The target was a DUF2087 domain-containing protein from Planctomycetota. The binder was an antibody Fv, with its heavy and light chains written HC and LC and each chain numbered sequentially. All structures and binding outcomes here were computed from models, and none has been tested by experiment.

Target sequence: MAAGRDSVQIKRIRNEVLVALRTVYPAAMQADQIMRSLLPLFPTLEFDAFRRDLHYLLEKGYLLRVVSEHEADERLTAWRRRWFRLSVTGMEIADELITDPALSDS

Starting design: VH: QVQLQQSGPELVRPGVSVKISCKGSGYTSTRSSNHWVKQSHAESLEWIGVISFYDGGTNYNQKFKDKATMTVDISSSTAYLELARLTSEDSAIYYCARFTLSKQLQIYWGQGTLVTVSS VL: DIVMTQTPKFLLVSAGDKVTITCKASQSENLFATWYQQKPGQSPKLLIYYTSKRHTGVPDRFTGSGYGTDFTFTISTVQAEDLAVYFCQQLWRTPFTFGGGTKVEIK

In silico complex, binder last:
């Protein structure tokens, strides 16, 4: 159905995830913390949709999950509480050293 | 150069509604949101809400949900705040603050609109 | 609602003094603080976001720090032009509340 999220808005959200993580680099942010840093720009953002954006950026290799050695099973940690930081490639995208058309609004 | 121009001061009697505007220029606006802030006196800032220029999506401070209505005109980069059934407690300066997408967060503020509700 | 308790409410200082302002959030352990300057008769101006990131063009004498719920804003050597009310704001959870403000006056 045509009621999915707008592709332009999705690209903007995904790019702003990288910008937020670049700002605090080398620190990580929790997924919930990242989403909330975007709420001033995207006031209707909801976590279930946002989780898909994080998953996409992980699959692209732009994010790295930071896992504590004390986590018994990383799959059991709720997505909201998972920690992420930029990969080297993600940082290069955020710094505009390389370009990904999938993250650019054209 | 990004500029936010708010509508001029309002002097009104209790019970009237007013509509404040905040027009942006110098940037392409579909990548922005507009926040409204009430300043009752020098040390009192209250957040009213935010509205997206992309899809008109809103989030209101519940304190203002029955007082304030936010709208946008995307084509003119203008945000509006309507305040209903004014009382003396609504007398304040009202600011727009425009959050924009860029390489870093940018927040631009309008000059403020004074609303005076005479008793 | 997250309450931002800002202290002190008022500072009278001499040029060259160090100014320290704190904000404490009533809850949340991973929030970022935002700091604004509002000079007399002017709109607020963003100085610091993400707790410690200076906005473009903000002089180095303005710094921010903090962890958890405790945030600090510092002017290392205050200048006459720094006379203003300073506000913190949390942008973590709606409503995006402000601190009560700190008025800084210069002798």
């Amino acid at each position: 159905m045509a009621a999915g999220r707008d592709s332009v808005q999705i690209k903007r959200i995904r790019n702003e995830v990288l910008v937020a993580l670049r700002t605090v680099y080398p620190a990580a942010m929790q997924a919930d913390q990242i989403m909330r840093s975007l709420l001033p720009l995207f006031p209707t953002l909801e976590f279930d949709a946002f989780r898909r954006d994080l998953h996409y950026l992980l699959e692209k290799g732009y994010l790295l999950r930071v896992v504590s050695e004390h986590e018994a099973d990383e799959r059991l940690t709720a997505w909201r509480r998972r920690w992420f930081r930029l990969s080297v490639t993600g940082m290069e995208i955020a710094d505009e050293l390389i370009t990904d058309p999938a993250l650019s609004d054209s | 150069q990004v500029q936010l121009q708010q509508s001029g001061p309002e002097l009104v009697r209790p019970g009237v509604s007013v509509k404040i505007s905040c027009k942006g220029s110098g940037y392409t606006s579909t990548r922005s949101s507009n926040h409204w802030v009430k300043q009752s006196h020098a040390e009192s800032l209250e957040w009213i809400g935010v509205i997206s220029f992309y899809d008109g999506g809103t989030n209101y401070n519940q304190k203002f949900k029955d007082k304030a209505t936010m709208t946008v005109d995307i084509s003119s980069s203008t945000a509006y705040l309507e305040l209903a059934r004014l009382t003396s407690e609504d007398s304040a300066i009202y600011y727009c603050a425009r959050f924009t997408l860029s390489k870093q967060l940018q927040i631009y503020w309008g000059q403020g609109t004074l609303v005076t509700v005479s008793s | 609602d997250i309450v931002m308790t800002q202290t002190p409410k008022f500072l009278l200082v001499s040029a060259g003094d160090k100014v320290t302002i704190t904000c404490k959030a009533s809850q949340s352990e991973n929030l970022f603080a935002t700091w604004y300057q509002q000079k007399p008769g002017q709109s607020p101006k963003l100085l610091i976001y993400y707790t410690s990131k200076r906005h473009t063009g903000v002089p180095d004498r303005f710094t921010g720090s903090g962890y958890g719920t405790d945030f600090t804003f510092t002017i290392s050597t205050v200048q006459a032009e720094d006379l203003a009310v300073y506000f913190c704001q949390q942008l973590w959870r709606t409503p995006f509340t402000f601190g009560g403000g700190t008025k800084v006056e210069i002798k």

In the modelled starting complex, the HC covered one helical face of the target and the loop beside it. HC Y54 hydrogen-bonded to target D6 and lay over Q9 and R12, while T30 held R12 through both its backbone and its side chain. R31 paired with target D105. The side chains of S33 and H35 hydrogen-bonded to the backbone of target P40, V50 and S52 lay on P43, and L101 reached R12, E16, L41 and F42. On the LC, Y50 nestled among target A20, T23, V24 and S37, F96 covered L39 and P40, N30 hydrogen-bonded to Q30 and Q33, and the backbone of W92 hydrogen-bonded to R36. This design was the first baseline.

### Candidate 1: HC Y54F + LC L31M + LC F32L

Applied to this binder, Y54F + L31M + F32L was predicted to be beneficial for binding the target, and the candidate became the baseline. In CDR-H2, F54 gave up the hydrogen bond to target D6 but added contact with V8. In CDR-L1, L32 kept Q33 and lost M29, while residue 31 met no target residue before or after. The extra nonpolar contact at V8 may have helped, but the three replacements were not separated.

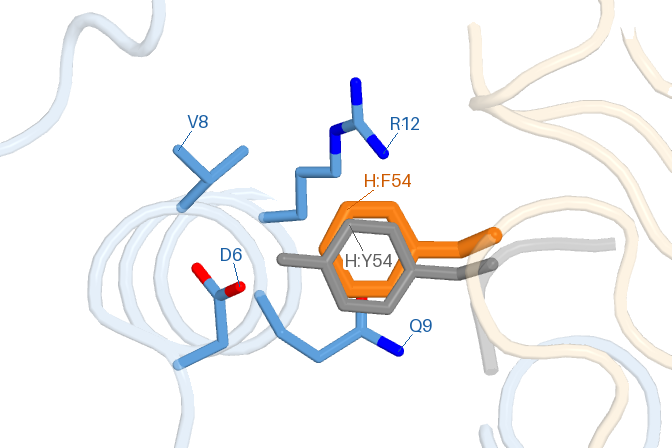
HC Y54F beside target D6, V8, Q9 and R12, with the old side chain in gray, the new one in orange and the target in blue. Throughout, dashed lines are the polar contacts of just the one model drawn; the text follows the consensus of the predictions, so the two can differ.

### Candidate 2: LC R93N + LC F96E

When introduced into this binder, R93N + F96E was predicted to impair binding severely, and the baseline stayed. Both residues sit in CDR-L3. N93 gained a hydrogen bond to target R36, whose charge had matched that of R93. F96, however, had covered target L39 and P40, and E96 kept only a marginal contact with P40. The likely reason is that a charged side chain suits this nonpolar patch poorly.

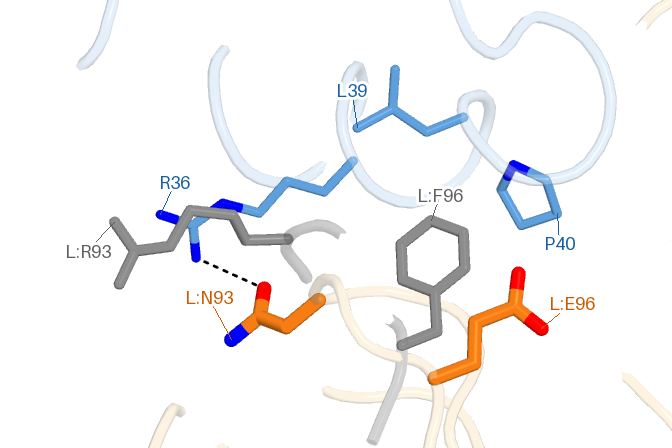
LC R93N and F96E near target R36, L39 and P40.

### Candidate 3: HC F54Y + HC L101K

Carrying F54Y + L101K, the binder was predicted to bind like the baseline, which was retained. Y54 regained the hydrogen bond to target D6 but lost R12. In CDR-H3, K101 exchanged the contacts of L101 with R12 and F42 for a salt bridge with E16, while both hydrogen bonds from T30 to R12 disappeared. The new polar contacts may have offset those lost.

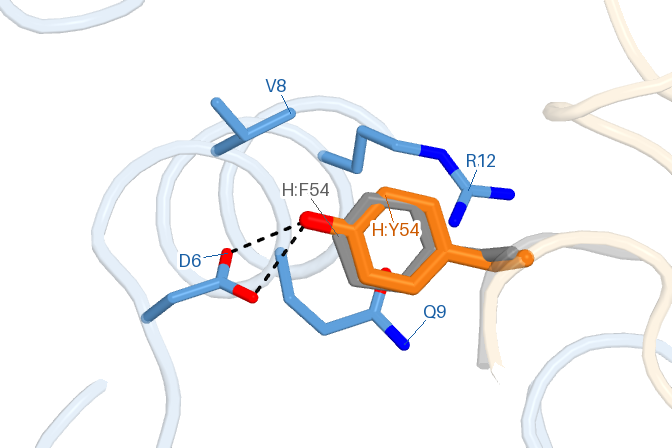
HC F54Y beside target D6, V8, Q9 and R12.

### Candidate 4: HC T30Q + HC S102R + HC K103H

Applied to this binder, T30Q + S102R + K103H was predicted to be detrimental to binding the target, so the baseline was kept. In CDR-H1, Q30 retained the backbone hydrogen bond to target R12 but not the one made by the threonine side chain. In CDR-H3, R102 and H103 had only marginal contacts, as S102 and K103 had before them. The lost side-chain bond may have contributed, though the replacements came together.

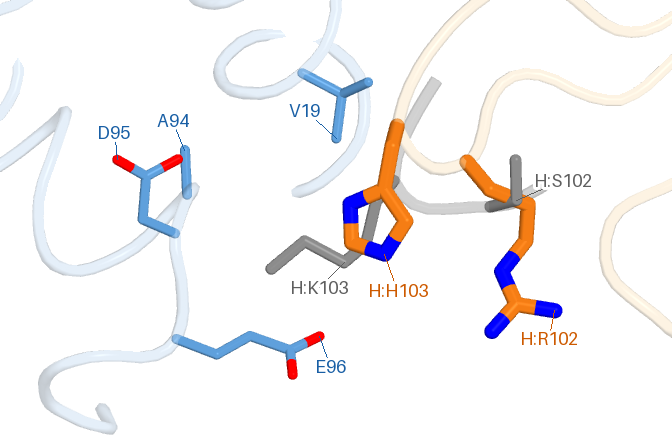
HC S102R and K103H near target V19, A94, D95 and E96.

### Candidate 5: LC N30D + LC W92Y

When introduced into this binder, N30D + W92Y was predicted to impair binding severely, and the baseline did not change. D30 kept its backbone hydrogen bond to target Q33 but lost the side-chain bond to Q30. W92 had covered Q33 and R36 and bonded to R36 through its backbone; Y92 retained contact with R36 and gained a hydrogen bond to D32. Tyrosine's smaller aromatic surface may have cost more than that bond returned.

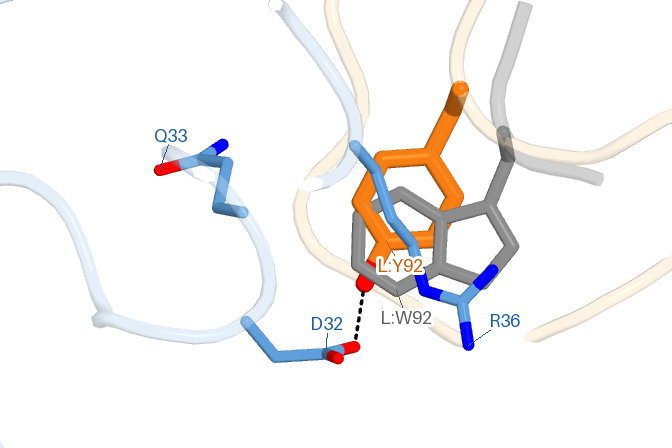
LC W92Y near target D32, Q33 and R36.

### Candidate 6: HC S33G + HC S52A + HC K103G

Carrying S33G + S52A + K103G, the binder was predicted to bind worse than the baseline, which stayed in place. The side chain of S33 had hydrogen-bonded to the backbone of target P40 and rested on L41; G33 grazed both. A52 still lay on P43, and G103 lost the slight contacts of K103 with A94, D95 and E96. Glycine has no side chain to replace the serine bond, a probable part of the loss.

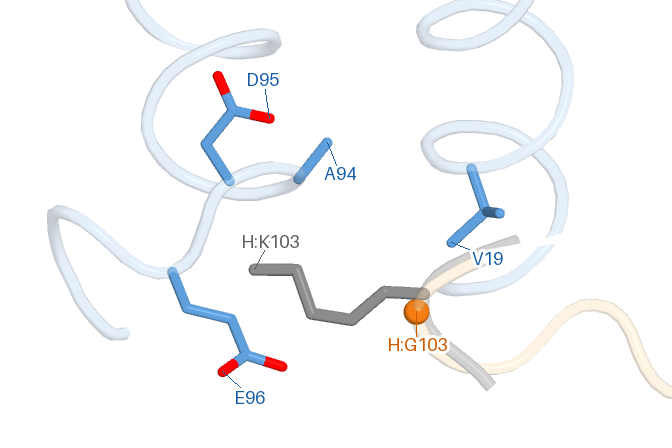
HC K103G near target V19, A94, D95 and E96.

### Candidate 7: HC S52D + HC T58H

Applied to this binder, S52D + T58H was predicted to be beneficial for binding the target, and the candidate became the new baseline. In CDR-H2, D52 stayed against target P43 while adding a hydrogen bond to Q9 and a salt bridge with R12. H58 remained at the margin, near P43 and T44. The side chain of T30 lost its bond to R12. Placing a negative charge near positive R12 plausibly accounts for the gain.

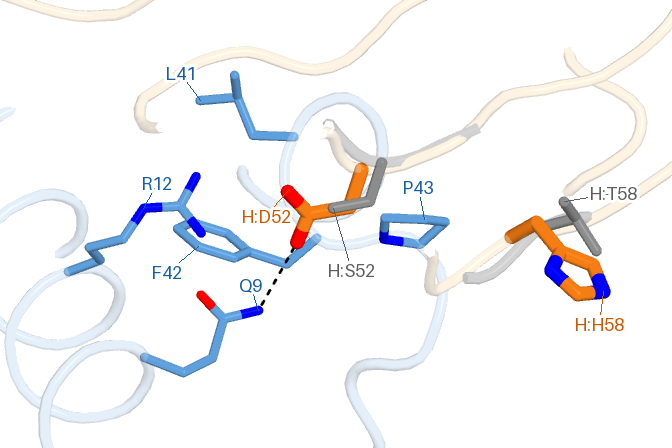
HC S52D and T58H near target Q9, R12, L41, F42 and P43.

### Candidate 8: HC F99Y + HC L101F + LC L91D

When introduced into this binder, F99Y + L101F + L91D was predicted to have no appreciable effect on binding, and the baseline was retained. Y99 still covered target P40 and L41, and D91 still lay on P40. F101 kept E16 and V19 but lost L41. HC S33 moved its hydrogen bond from the backbone of P40 to that of L41. The largely preserved contacts are consistent with the neutral result.

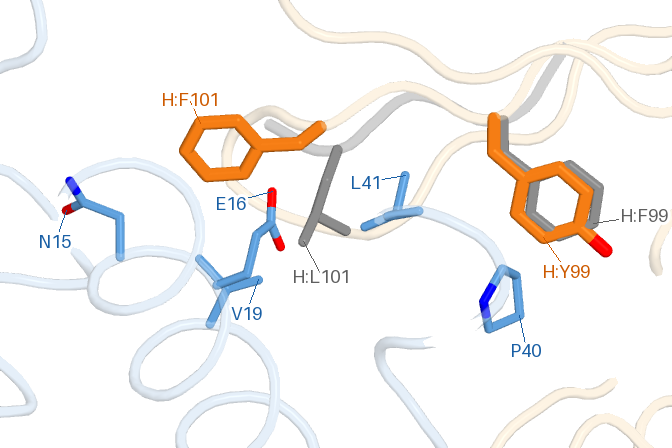
HC F99Y and L101F near target N15, E16, V19, P40 and L41.

### Candidate 9: LC N30D + LC L32E + LC K53N

Carrying N30D + L32E + K53N, the binder was predicted to bind worse than the baseline, which remained unchanged. D30 lost the hydrogen bonds that N30 had made to target Q30 and Q33, and E32 only skimmed Q33, where L32 had rested. In CDR-L2, K53 had covered T23 and bonded to its backbone; N53 reached nothing. The shorter asparagine side chain may explain that last loss, but not the whole outcome.

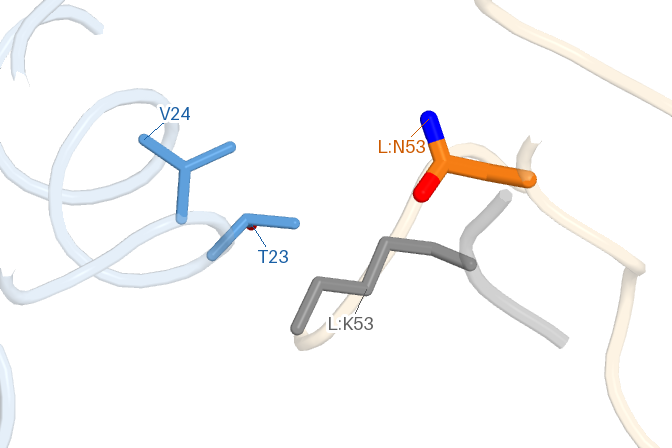
LC K53N near target T23 and V24.

### Candidate 10: HC F54L + HC S102D + LC K53T

Applied to this binder, F54L + S102D + K53T was predicted to be neutral for binding the target, so the baseline stayed. L54 kept only Q9 of the four target residues touched by F54. D102 remained peripheral, and T53 still lay on T23 without the hydrogen bond of K53. The unchanged HC K103 formed a salt bridge with E96, which may have compensated for some of these losses.

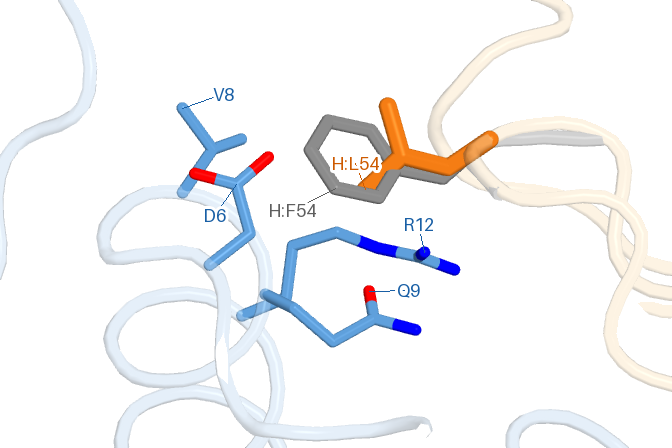
HC F54L beside target D6, V8, Q9 and R12.

### Candidate 11: HC L101W + LC L32I + LC F96L

When introduced into this binder, L101W + L32I + F96L was predicted to impair binding to the target, and the baseline was kept. W101 held E16 and L41 and exchanged V19 for F42. I32 still rested on Q33, as L32 had. L96 lost target L39 and only brushed P40, where F96 had covered both. The smaller side chain at LC 96 may have contributed, but the three effects cannot be separated.

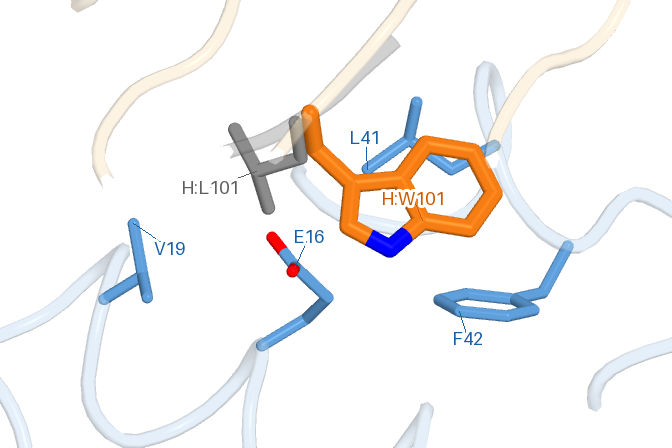
HC L101W near target E16, V19, L41 and F42.

### Candidate 12: HC D52S + HC L101F + LC N30D

Carrying D52S + L101F + N30D, the binder was predicted to bind worse than the baseline, which did not change. S52 still lay on target P43 but lost the hydrogen bond to Q9 and the salt bridge with R12. F101 reached R12, E16, L41 and F42, and D30 kept only its backbone bond to Q33. Removing the negative charge near R12 probably contributed, though N30D may have done so too.

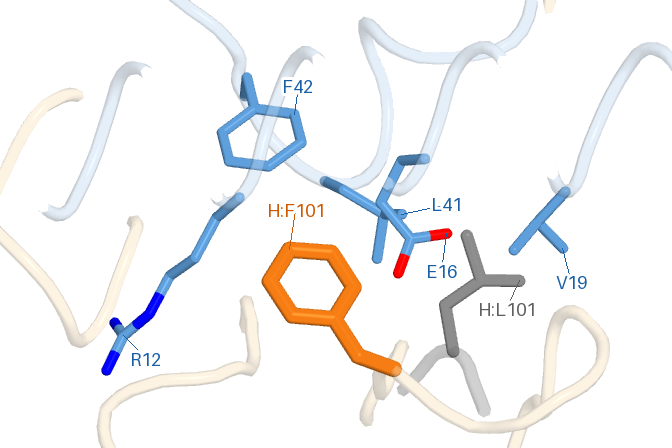
HC L101F near target R12, E16, V19, L41 and F42.

### Candidate 13: HC R31F + HC F99Q + HC S102G

Applied to this binder, R31F + F99Q + S102G was predicted to be neutral for binding the target, and the baseline was retained. F31 gave up the salt bridge of R31 with target D105 and lay on R12 instead. Q99 kept L41 but lost P40, while G102 gained a backbone hydrogen bond to E16. These gains may have balanced the lost charge pair.

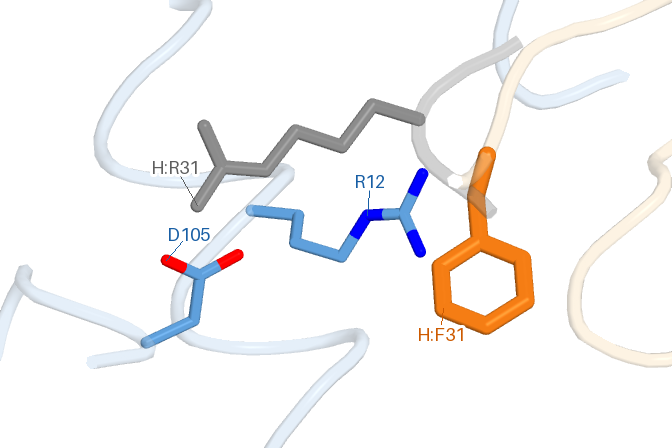
HC R31F near target R12 and D105.

### Candidate 14: HC S33L + LC Y50S

When introduced into this binder, S33L + Y50S was predicted to impair binding severely, so the baseline stayed. S33 had hydrogen-bonded to the backbone of target P40, and Y50 had filled the space among A20, T23, V24 and S37. Neither new side chain could be placed reliably in the model, leaving no new contacts to compare. The loss of polarity at one site and aromatic bulk at the other may both have mattered.

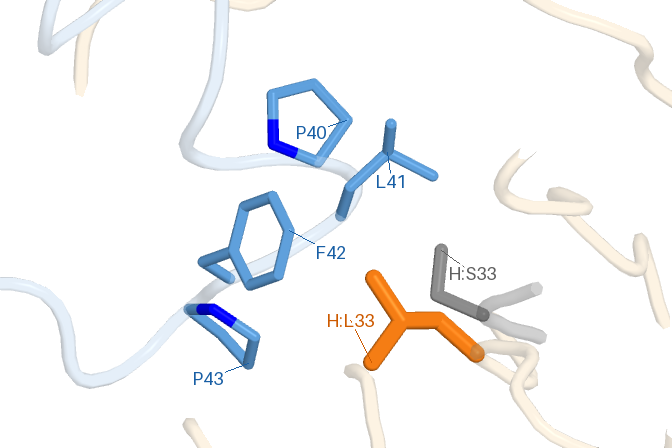
HC S33L near target P40, L41, F42 and P43.

### Candidate 15: HC F99R + HC S102G + LC E29V

Carrying F99R + S102G + E29V, the binder was predicted to bind better than the baseline and replaced it. R99 kept the contacts of F99 with target P40 and L41, and G102 made a backbone hydrogen bond to E16. V29, like E29, touched no target residue. T30 regained its side-chain bond to R12, while D52 lost its salt bridge there. The contacts do not clearly explain the gain, since candidate 13 had the same G102 bond without improving.

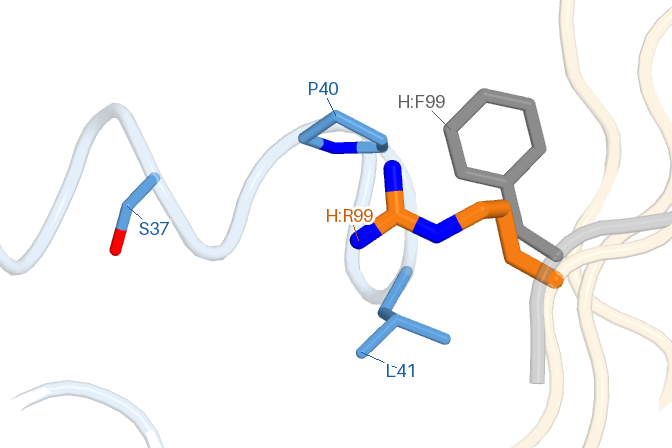
HC F99R near target S37, P40 and L41.

### Candidate 16: HC K103R + LC Y50R

Applied to this binder, K103R + Y50R was predicted to be severely detrimental to binding the target, and the baseline was kept. K103 had lain against acidic D95 and E96, but R103 reached neither. Y50 had covered T23, V24 and S37; R50 kept only a hydrogen bond to T23. The modelled binder also shifted on the target. Loss of the aromatic surface at LC 50 may have contributed to this.

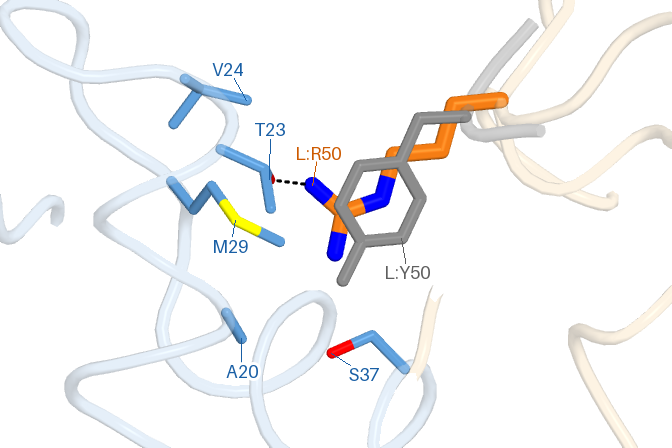
LC Y50R near target A20, T23, V24, M29 and S37.

### Candidate 17: LC Y49F + LC F96L

When introduced into this binder, Y49F + F96L was predicted to have no appreciable effect on binding, and the baseline did not change. The framework residue F49 lay on target T23 just as Y49 had. L96 no longer held L39 or P40, which F96 had covered. The contacts do not show why that loss cost so little.

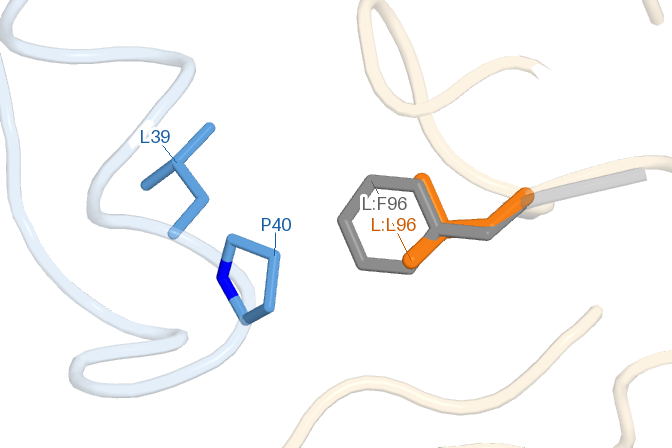
LC F96L near target L39 and P40.

### Candidate 18: HC S33P + HC D55H + HC T100Y

Carrying S33P + D55H + T100Y, the binder was predicted to bind far worse than the baseline, which was retained. P33 lay on target L41 and P43 but lost the hydrogen bond of S33 to the backbone of L41. H55 and Y100 added no firm contact, and the bonds from T30 to R12 and from D52 to Q9 vanished. Proline's inability to replace the serine side-chain bond is a plausible contributor.

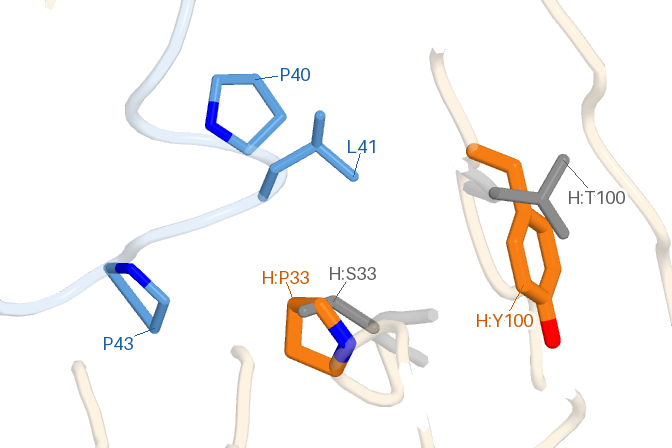
HC S33P and T100Y near target P40, L41 and P43.

### The best design and what this target favors

Candidate 15 remained the best design overall, and it was predicted to bind far better than the starting design.

Final design: VH: QVQLQQSGPELVRPGVSVKISCKGSGYTSTRSSNHWVKQSHAESLEWIGVIDFFDGGHNYNQKFKDKATMTVDISSSTAYLELARLTSEDSAIYYCARRTLGKQLQIYWGQGTLVTVSS VL: DIVMTQTPKFLLVSAGDKVTITCKASQSVNMLATWYQQKPGQSPKLLIYYTSKRHTGVPDRFTGSGYGTDFTFTISTVQAEDLAVYFCQQLWRTPFTFGGGTKVEIK

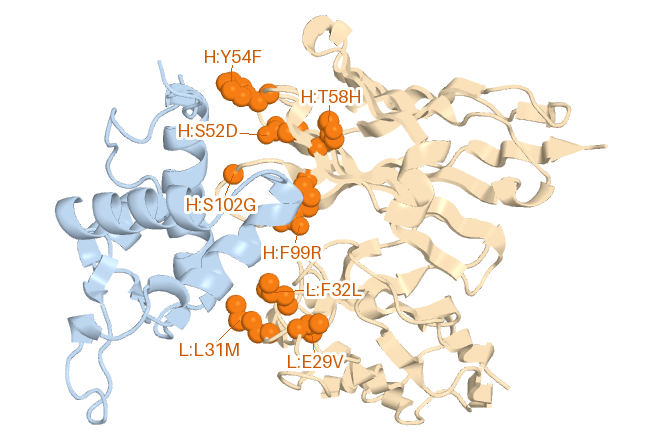
The whole final complex, with the target in pale blue, the binder in pale orange and the side chains that differ from the start as orange spheres.

The predictions favored a small polar residue at HC 33, where serine bonded to the backbone of target P40 or L41. Glycine, leucine and proline there all appeared in losing candidates, though never alone. Aspartate suited HC 52, near target Q9 and R12: it arrived with a gain, and its removal accompanied a loss. Its salt bridge was nevertheless absent from the final model. Lysine was the safest choice at HC 103, near acidic D95 and E96, since histidine, glycine and arginine each coincided with losses.

On the LC, tyrosine at 50 and tryptophan at 92 appeared to supply needed aromatic surface, although each was tested only in combination. Asparagine was favored at 30, because aspartate accompanied a loss in all three of its candidates. Position 96, facing target L39 and P40, called for a nonpolar side chain: glutamate coincided with a severe loss, while leucine gave mixed results.

Other positions were more forgiving. HC 54 accepted phenylalanine, tyrosine or leucine in neutral or better candidates, and HC 99 accepted tyrosine, glutamine and arginine. The main things to avoid were disrupting the bond from HC 33, stripping aromatic bulk from LC 50 or 92, and placing an acid at LC 30 or 96. Because every candidate combined replacements, these preferences remain provisional.